# Designing a nanobody against a CopC domain-containing protein

The site on this bacterial CopC domain-containing protein posed a mixed chemical problem. Its strands and loops placed aromatic and aliphatic side chains beside charges of both signs and exposed backbone groups, so a binder had to cover nonpolar surface while accommodating polar neighbours.

Target sequence: MTPLKLKRLILFGAVIFMISPSPARGHAFPMRSEPRVGRTIVTSPQKVTIWFDGELEAAFSTIAVYNSSKQRIDKGNGRVNPSDATVLEVEIPPLPAGTYRVHWSVVAKDTHRTEGDFPFTVEGKFP

Starting nanobody (VHH): DVQLQASGGGSVQAGGSLRLSCVASQNISDFSSMGWYRQVPGSQRERVALIFGDNPYYAGSVEGRFTISRDNAKNSIYLQMNNLKPEDSAVYYCRAAGDNGYWGQGTQVTVSS

Predicted structure:
């Protein structure tokens, strides 16, 4: 039954939407984040979120946010989202203008650790 | 709309090397991730390599043999494939992801034994 009833998908060669059974397999790679990598934002975000393409082991997955002086400034509640095991998140307080760096380290179902970091920038609200 | 143009595929004997290129129509720093996937007929598309921010990530089957890199000035990412094996034969696709995912057209890699 290759002619799936969902054949109205418009594809530019994108096949990812055809993968129905998508449990985590192997490493979990980061796919996107909010704030976006390297973005300058004008509204201080309430949290940092990273979406992975595989499920994470909550007990061994961490996320922290640092200011430009390398001081940790998140609320200390980093977690794998209890409703979506592919999502890693941490809450942050209102941030002054400046550059911040997110550090994350996750363990996927295949027990492999993946880690990385990325920056974002908060602009001041003063015109 | 974002367009990705992949190139550099071809035929090579086992043990050989190829370099794939993917040129984006906009600044690649606008994407949270860019990477390479591959697909063999009859199989699901699999992840090969990904850059998220400044960090590369590799599938276990290619680690140590393939290198992904980024050149922001040329709006391009590359996949250097060394010590190629017949099981690396596939159509290779580049992908860019931000709020939305975008795919390039595939480029065929054929590795003969």
């Amino acid at each position: 039954m290759t002619p799936l009833k969902l054949k109205r998908l418009i594809l530019f060669g994108a096949v990812i939407f055809m993968i129905s059974p998508s449990p985590a397999r192997g490493h979990a790679f980061p796919m996107r984040s909010e704030p976006r990598v390297g973005r300058t934002i004008v509204t201080s975000p309430q949290k940092v979120t990273i979406w992975f393409d595989g499920e994470l082991e909550a007990a061994f997955s961490t996320i922290a946010v640092y200011n430009s002086s390398k001081q940790r400034i998140d609320k200390g509640n980093g977690r794998v989202n209890p409703s979506d095991a592919t999502v890693l998140e941490v809450e942050i307080p209102p941030l002054p203008a400046g550059t911040y760096r997110v550090h994350w380290s996750v363990v996927a179902k295949d027990t492999h650790r993946t880690e990385g970091d990325f920056p974002f920038t908060v602009e001041g609200k003063f015109p | 709309d974002v367009q990705l143009q992949a190139s550099g595929g071809g035929s090579v004997q086992a043990g050989g090397s190829l370099r794939l290129s993917c040129v984006a129509s906009q600044n690649i720093s606008d994407f949270s991730s860019m990477g390479w996937y591959r697909q063999v007929p009859g199989s699901q598309r699999e992840r090969v390599a990904l850059i998220f921010g400044d960090n590369p990530y590799y599938a276990g089957s290619v680690e140590g043999r393939f290198t992904i890199s980024r050149d922001n000035a040329k709006n391009s990412i590359y996949l250097q494939m060394n010590n190629l094996k017949p099981e690396d034969s596939a159509v290779y696709y580049c992908r860019a992801a931000g709020d939305n995912g975008y795919w390039g057209q595939g480029t065929q890699v054929t590795v003969s034994s």

All structures and binding outcomes here were predicted by computation, not measured. Residues are numbered sequentially along each chain, rather than by an antibody scheme.

In the starting model, the binder's CDR2 lay against the target's nonpolar residues, framework R47 paired with target D53, and D99 in CDR3 paired with target R36. Each mutant was compared with the baseline, the best design up to that point.

## S to T at position 33, F to W at position 52

Binder S33 in CDR1 hydrogen-bonded to the backbone of target M31, while F52 in CDR2 sat among target P30, M31, R32, V37 and F118. Enlarging both gave a mutant that ranked far lower. No reliable binding pose emerged. Crowding was a possible cause, but neither mutation could be blamed alone.

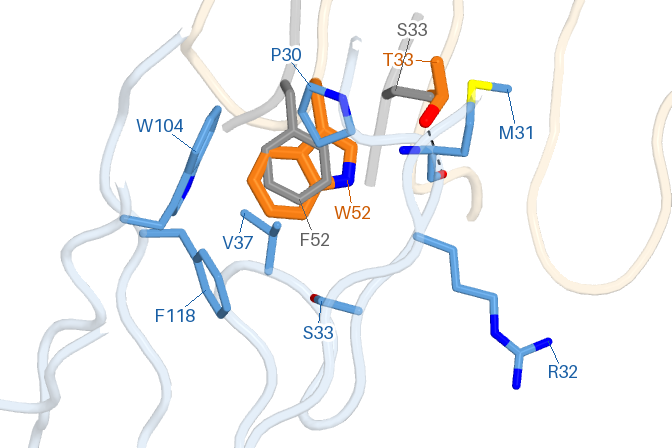
Binder F52 to W and S33 to T near target P30, M31, V37 and F118, with old side chains gray, new ones orange and target residues blue. These views use one predicted model apiece and draw its polar contacts as dashes; some don't hold up in repeat predictions, and the text doesn't count them.

## F to R at position 52, Y to T at position 58

Arginine replaced the closely packed F52 ring, and threonine replaced binder Y58, which only grazed target F29. This mutant ranked far below the baseline and could not be placed with confidence. Putting a charge among nonpolar residues, near target R32, was probably costly.

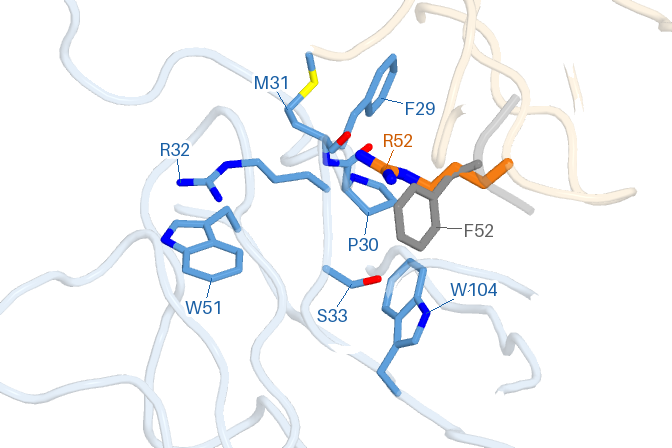
Binder F52 to R, overlaid on the earlier pose, near target P30, M31, R32 and W104.

## S to N at position 29, F to K at position 52

Binder S29 in CDR1 had no consistent partner, whereas F52 lay between target P30, V37 and F118. The pair ranked far lower, leaving the binding geometry uncertain. Flexible, charged lysine was likely a poor substitute for a flat ring.

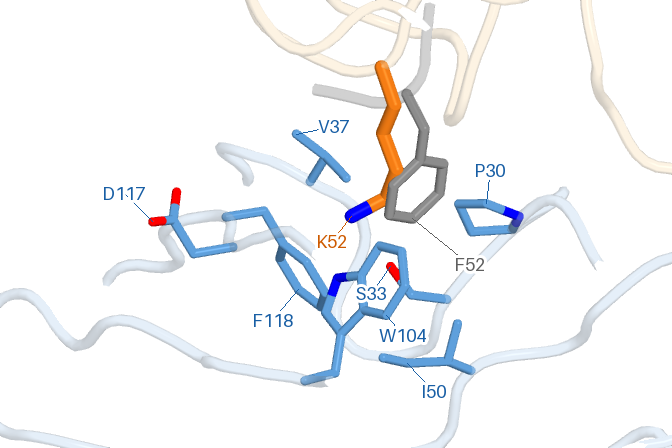
Binder F52 to K, overlaid on the earlier pose, near target P30, V37, W104 and F118.

## S to N at position 32, Y to R at position 58

Binder S32 in CDR1 rested against target R32, and Y58 lay at the edge of target F29. The mutant ranked lower. N32 reached target R36 as well as R32, while R58 remained peripheral. These contacts did not explain the decline.

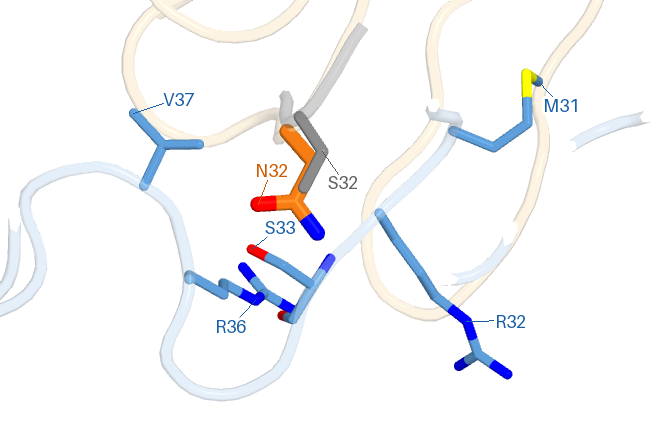
Binder S32 to N beside target R32, R36 and V37.

## D to Y at position 30, F to L at position 52

Binder D30 in CDR1 made a backbone hydrogen bond with target R36, and F52 occupied the patch around target P30 and F118. With both replaced, the design ranked far lower and had no dependable pose. Hydrophobicity alone may have been insufficient at position 52, although the tyrosine could also have contributed.

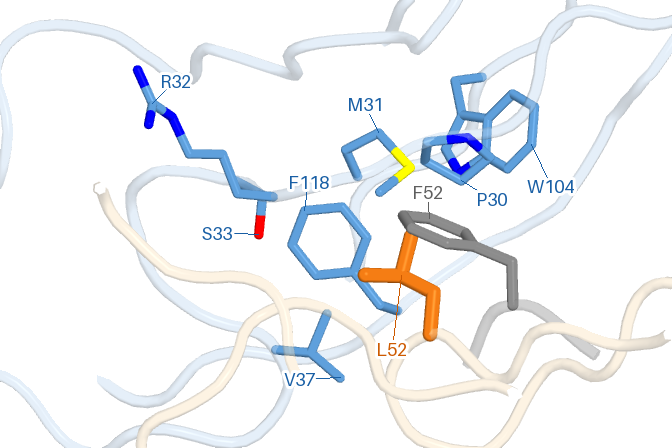
Binder F52 to L among target P30, M31, R32, V37 and F118.

## G to L at position 53

Binder G53 in CDR2 scarcely reached target V37. Leucine here ranked lower. It packed against V37, and binder R47 gained contact with target H27, but binder Y57 lost its hydrogen bond to the target E115 backbone. The added packing may not have repaid a disturbance of the loop.

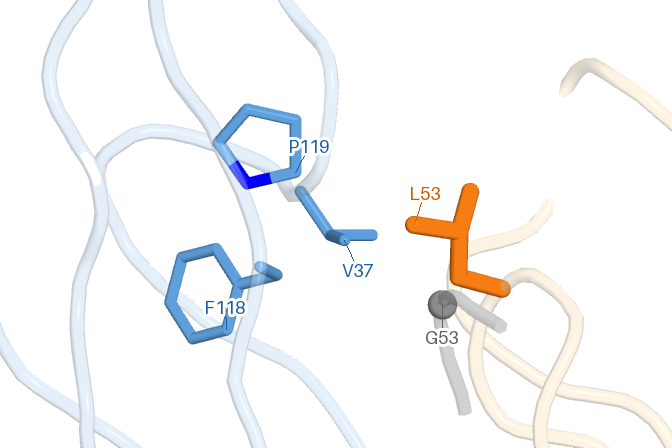
Binder G53 to L near target V37, F118 and P119.

## A to L at position 97

Binder A97 in CDR3 made only glancing contact with target M31. The leucine mutant ranked higher and became the baseline. L97 packed against the methionine, suggesting that the longer nonpolar side chain closed a gap left by alanine.

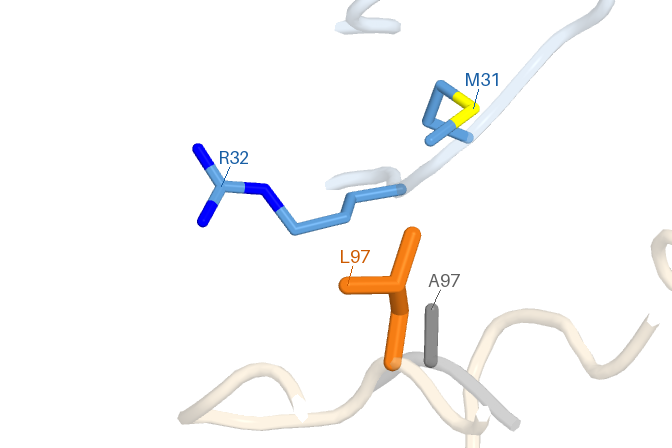
Binder A97 to L beside target M31 and R32.

## D to R at position 30, Y to F at position 57

Binder D30 had its backbone bond with target R36. Y57 in CDR2 lay against target F29, P30, W104 and T114 and hydrogen-bonded to the E115 backbone. The mutant ranked about level with the baseline and was not kept.

F57 preserved the ring contacts without the hydrogen bond, and R30 only brushed R36. Binder S32 traded target R32 for packing and a hydrogen bond with V37, while binder S33 packed against target M31. The tyrosine hydroxyl appeared dispensable, though these gains could have masked a cost.

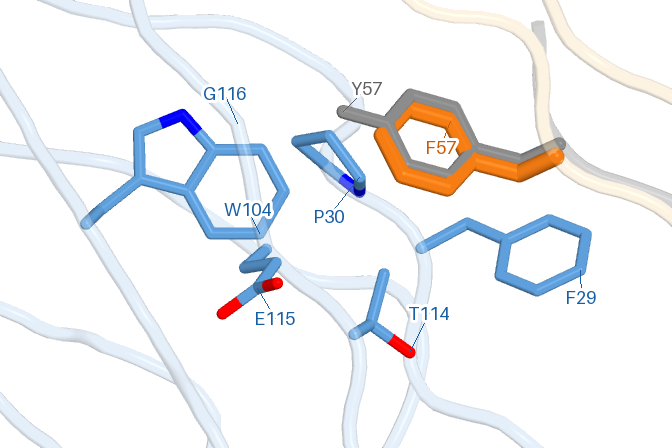
Binder Y57 to F among target F29, P30, W104, T114 and E115.

## Y to L at position 57, L to V at position 97

Binder Y57 covered the patch around target F29 and W104, and L97 touched target M31. Shrinking both produced a lower-ranking mutant. Each kept its packing partners, and binder N55 gained contact with target G116, but the E115 bond disappeared. Since phenylalanine had also lacked that bond, a looser fit at either position seemed the likelier cause.

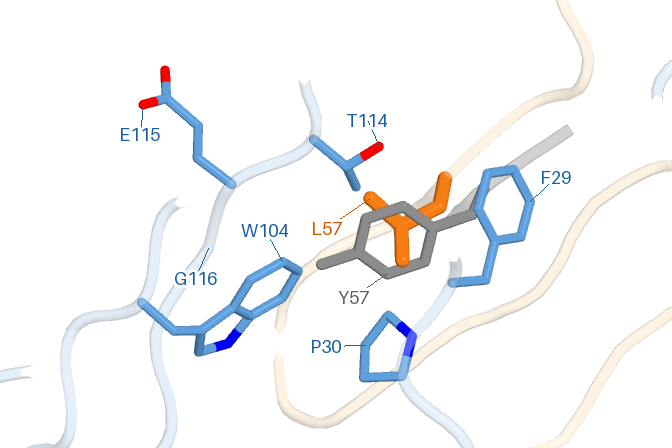
Binder Y57 to L near target F29, P30, W104 and T114.

## S to D at position 32, Y to R at position 57

Charges replaced binder S32, which touched target R32, and Y57, which spanned target F29, P30, W104 and T114. The result ranked below the baseline.

Binder D32 formed a salt bridge with target R36 and hydrogen bonds to the backbone of target S33 and V37, and binder D30 paired with target R39. R57, however, lost P30, W104 and the E115 bond. Losing the ring's packing plausibly outweighed the polar gains.

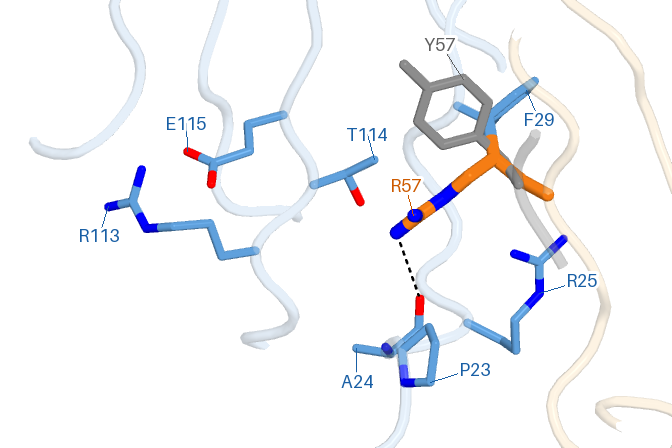
Binder Y57 to R near target R25, F29, R113 and T114.

## S to D at position 32, Y to F at position 57

Binder S32, beside target R32, again became aspartate, while Y57, on the target's F29 and W104 patch, became phenylalanine. This combination ranked higher, and both mutations joined L97 in the baseline.

D32 again paired with target R36 and bonded to the backbone of target S33 and V37, while F57 retained the ring's packing. The previous mutant differed only at position 57, so phenylalanine was favored over arginine there. Aspartate probably supplied the gain, since its carboxylate offered a charge pairing unavailable to serine or asparagine, but it was never tested alone.

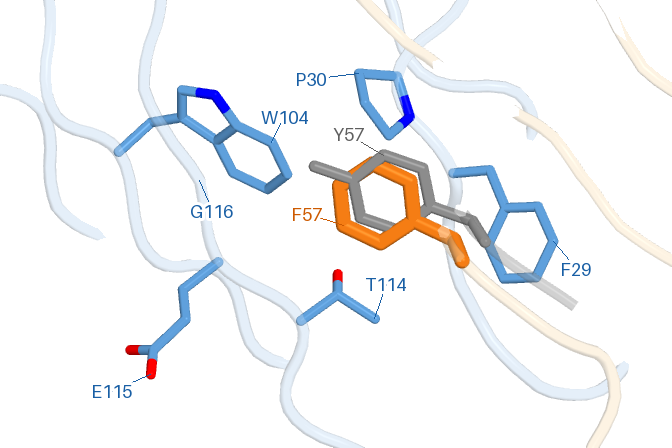
Binder Y57 to F against target F29, P30, W104 and T114.

## D to R at position 30

This mutation reversed the charge of binder D30, which had a backbone hydrogen bond with target R36. The ranking was essentially unchanged, and the baseline stayed. R30 made backbone bonds with target R36 and R39, while binder S33 lost its bond to target M31. Contact through the backbone may explain why the charge mattered little.

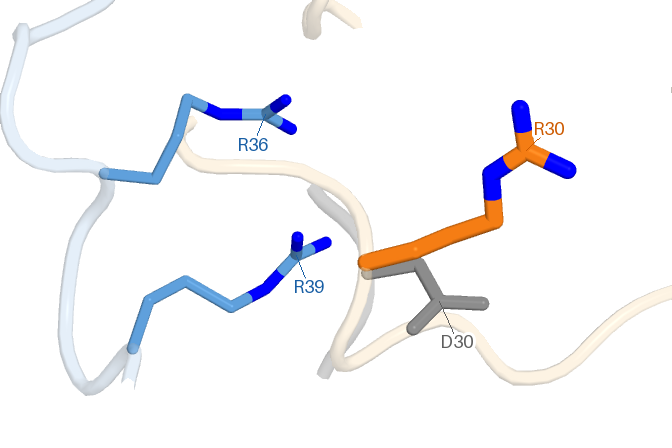
Binder D30 to R beside target R36 and R39.

## F to W at position 52, F to P at position 57

Both binder rings touched target P30, with F52 extending to F118 and F57 to W104. Their replacement ranked far lower, and no trustworthy complex was predicted. Tryptophan may have been too bulky, while proline removed an aromatic face and could have distorted the backbone.

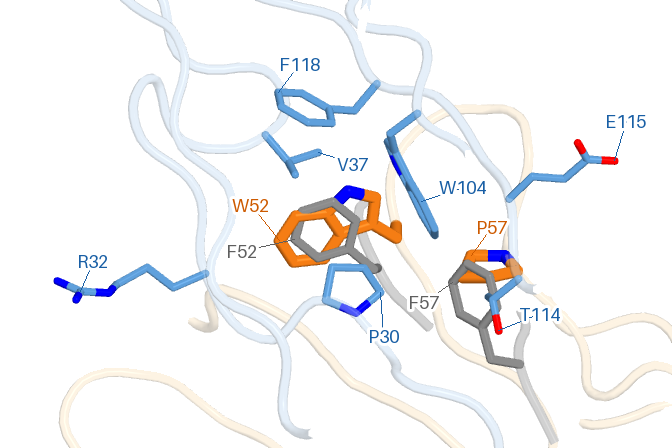
Binder F52 to W and F57 to P near target P30, V37, W104 and F118.

## S to R at position 33, G to Y at position 53

Binder S33 touched target M31 and bonded to its backbone, while G53 hardly met target V37. The mutant ranked higher, and both mutations were carried forward.

R33 kept contact with M31, hydrogen-bonded to the target P30 backbone and formed a salt bridge with target D53. Binder Y53 spread across target V37, G38, F118 and P119, where leucine had reached only V37. These gains apparently outweighed binder D32 losing its bonds to the target backbone and its packing against R36. The two mutations' contributions could not be separated.

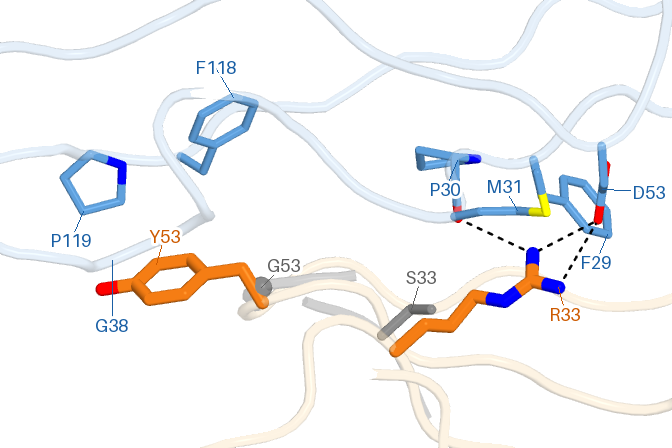
Binder S33 to R and G53 to Y with target P30, M31, G38, D53, F118 and P119.

## R to E at position 33, N to T at position 55

Binder R33 paired with target D53, and N55 in CDR2 touched target G116 and bonded to the D117 backbone. This mutant ranked far below the baseline, with no convincing pose. Glutamate may have been repelled by target D53, and threonine may have added to the cost.

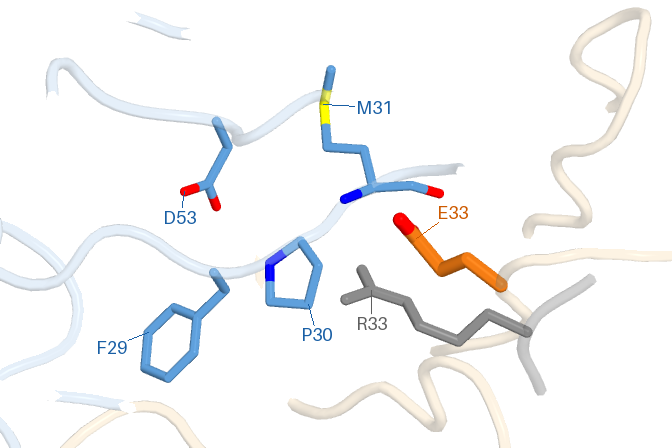
Binder R33 to E near target F29, P30, M31 and D53.

## D to E at position 30, R to E at position 33

In this baseline, binder D30 made backbone bonds with target R36 and R39, and R33 engaged target P30, M31 and D53. The double glutamate mutant ranked far lower.

The pose shifted, E30 kept only the R36 bond, and E33 merely skimmed P30 and M31. Binder F52 lost target V37, and Y53 lost target G38 and P119. New contacts from binder D32 to target R36 and from Y53 to the V37 backbone evidently did not compensate. The charge reversal shared with the previous mutant was the likeliest cause.

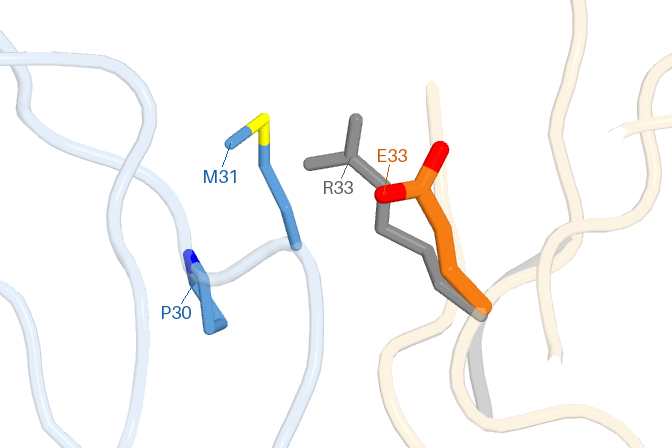
Binder R33 to E near target P30 and M31, with the old binder overlaid on the new pose.

## The resulting design and the target's preferences

Final sequence: DVQLQASGGGSVQAGGSLRLSCVASQNISDFDRMGWYRQVPGSQRERVALIFYDNPFYAGSVEGRFTISRDNAKNSIYLQMNNLKPEDSAVYYCRALGDNGYWGQGTQVTVSS

The best design carried S to D at position 32, S to R at 33, G to Y at 53, Y to F at 57 and A to L at 97. It ranked far higher than the start, and its interface was predicted with confidence.

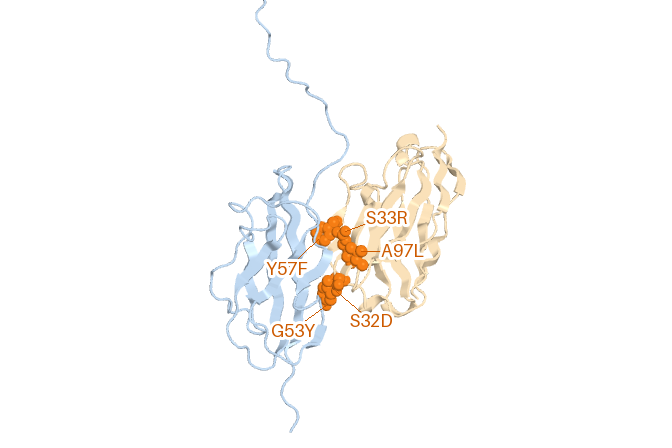
The final complex, with the target pale blue, the binder pale orange and side chains that differ from the start as orange spheres.

The predictions favored an aromatic CDR2, with F52 between target P30, V37 and F118, F57 against target F29 and W104, and Y53 reaching target P119. Leucine at binder position 97 extended this nonpolar contact onto target M31.

Around that core they favored complementary charges, with binder D32 and D99 facing target R36, and binder R33 and R47 facing target D53, although R47 and D99 were never varied. Binder position 30 accepted either aspartate or arginine.

The predictions disfavored leucine at binder position 53 and, on the evidence of paired mutations, any tested replacement of F52, nonaromatic residues at 57 and glutamate at 33. Overall, they favored keeping well-fitted rings on the nonpolar surface and meeting the charges at its rim with their opposites.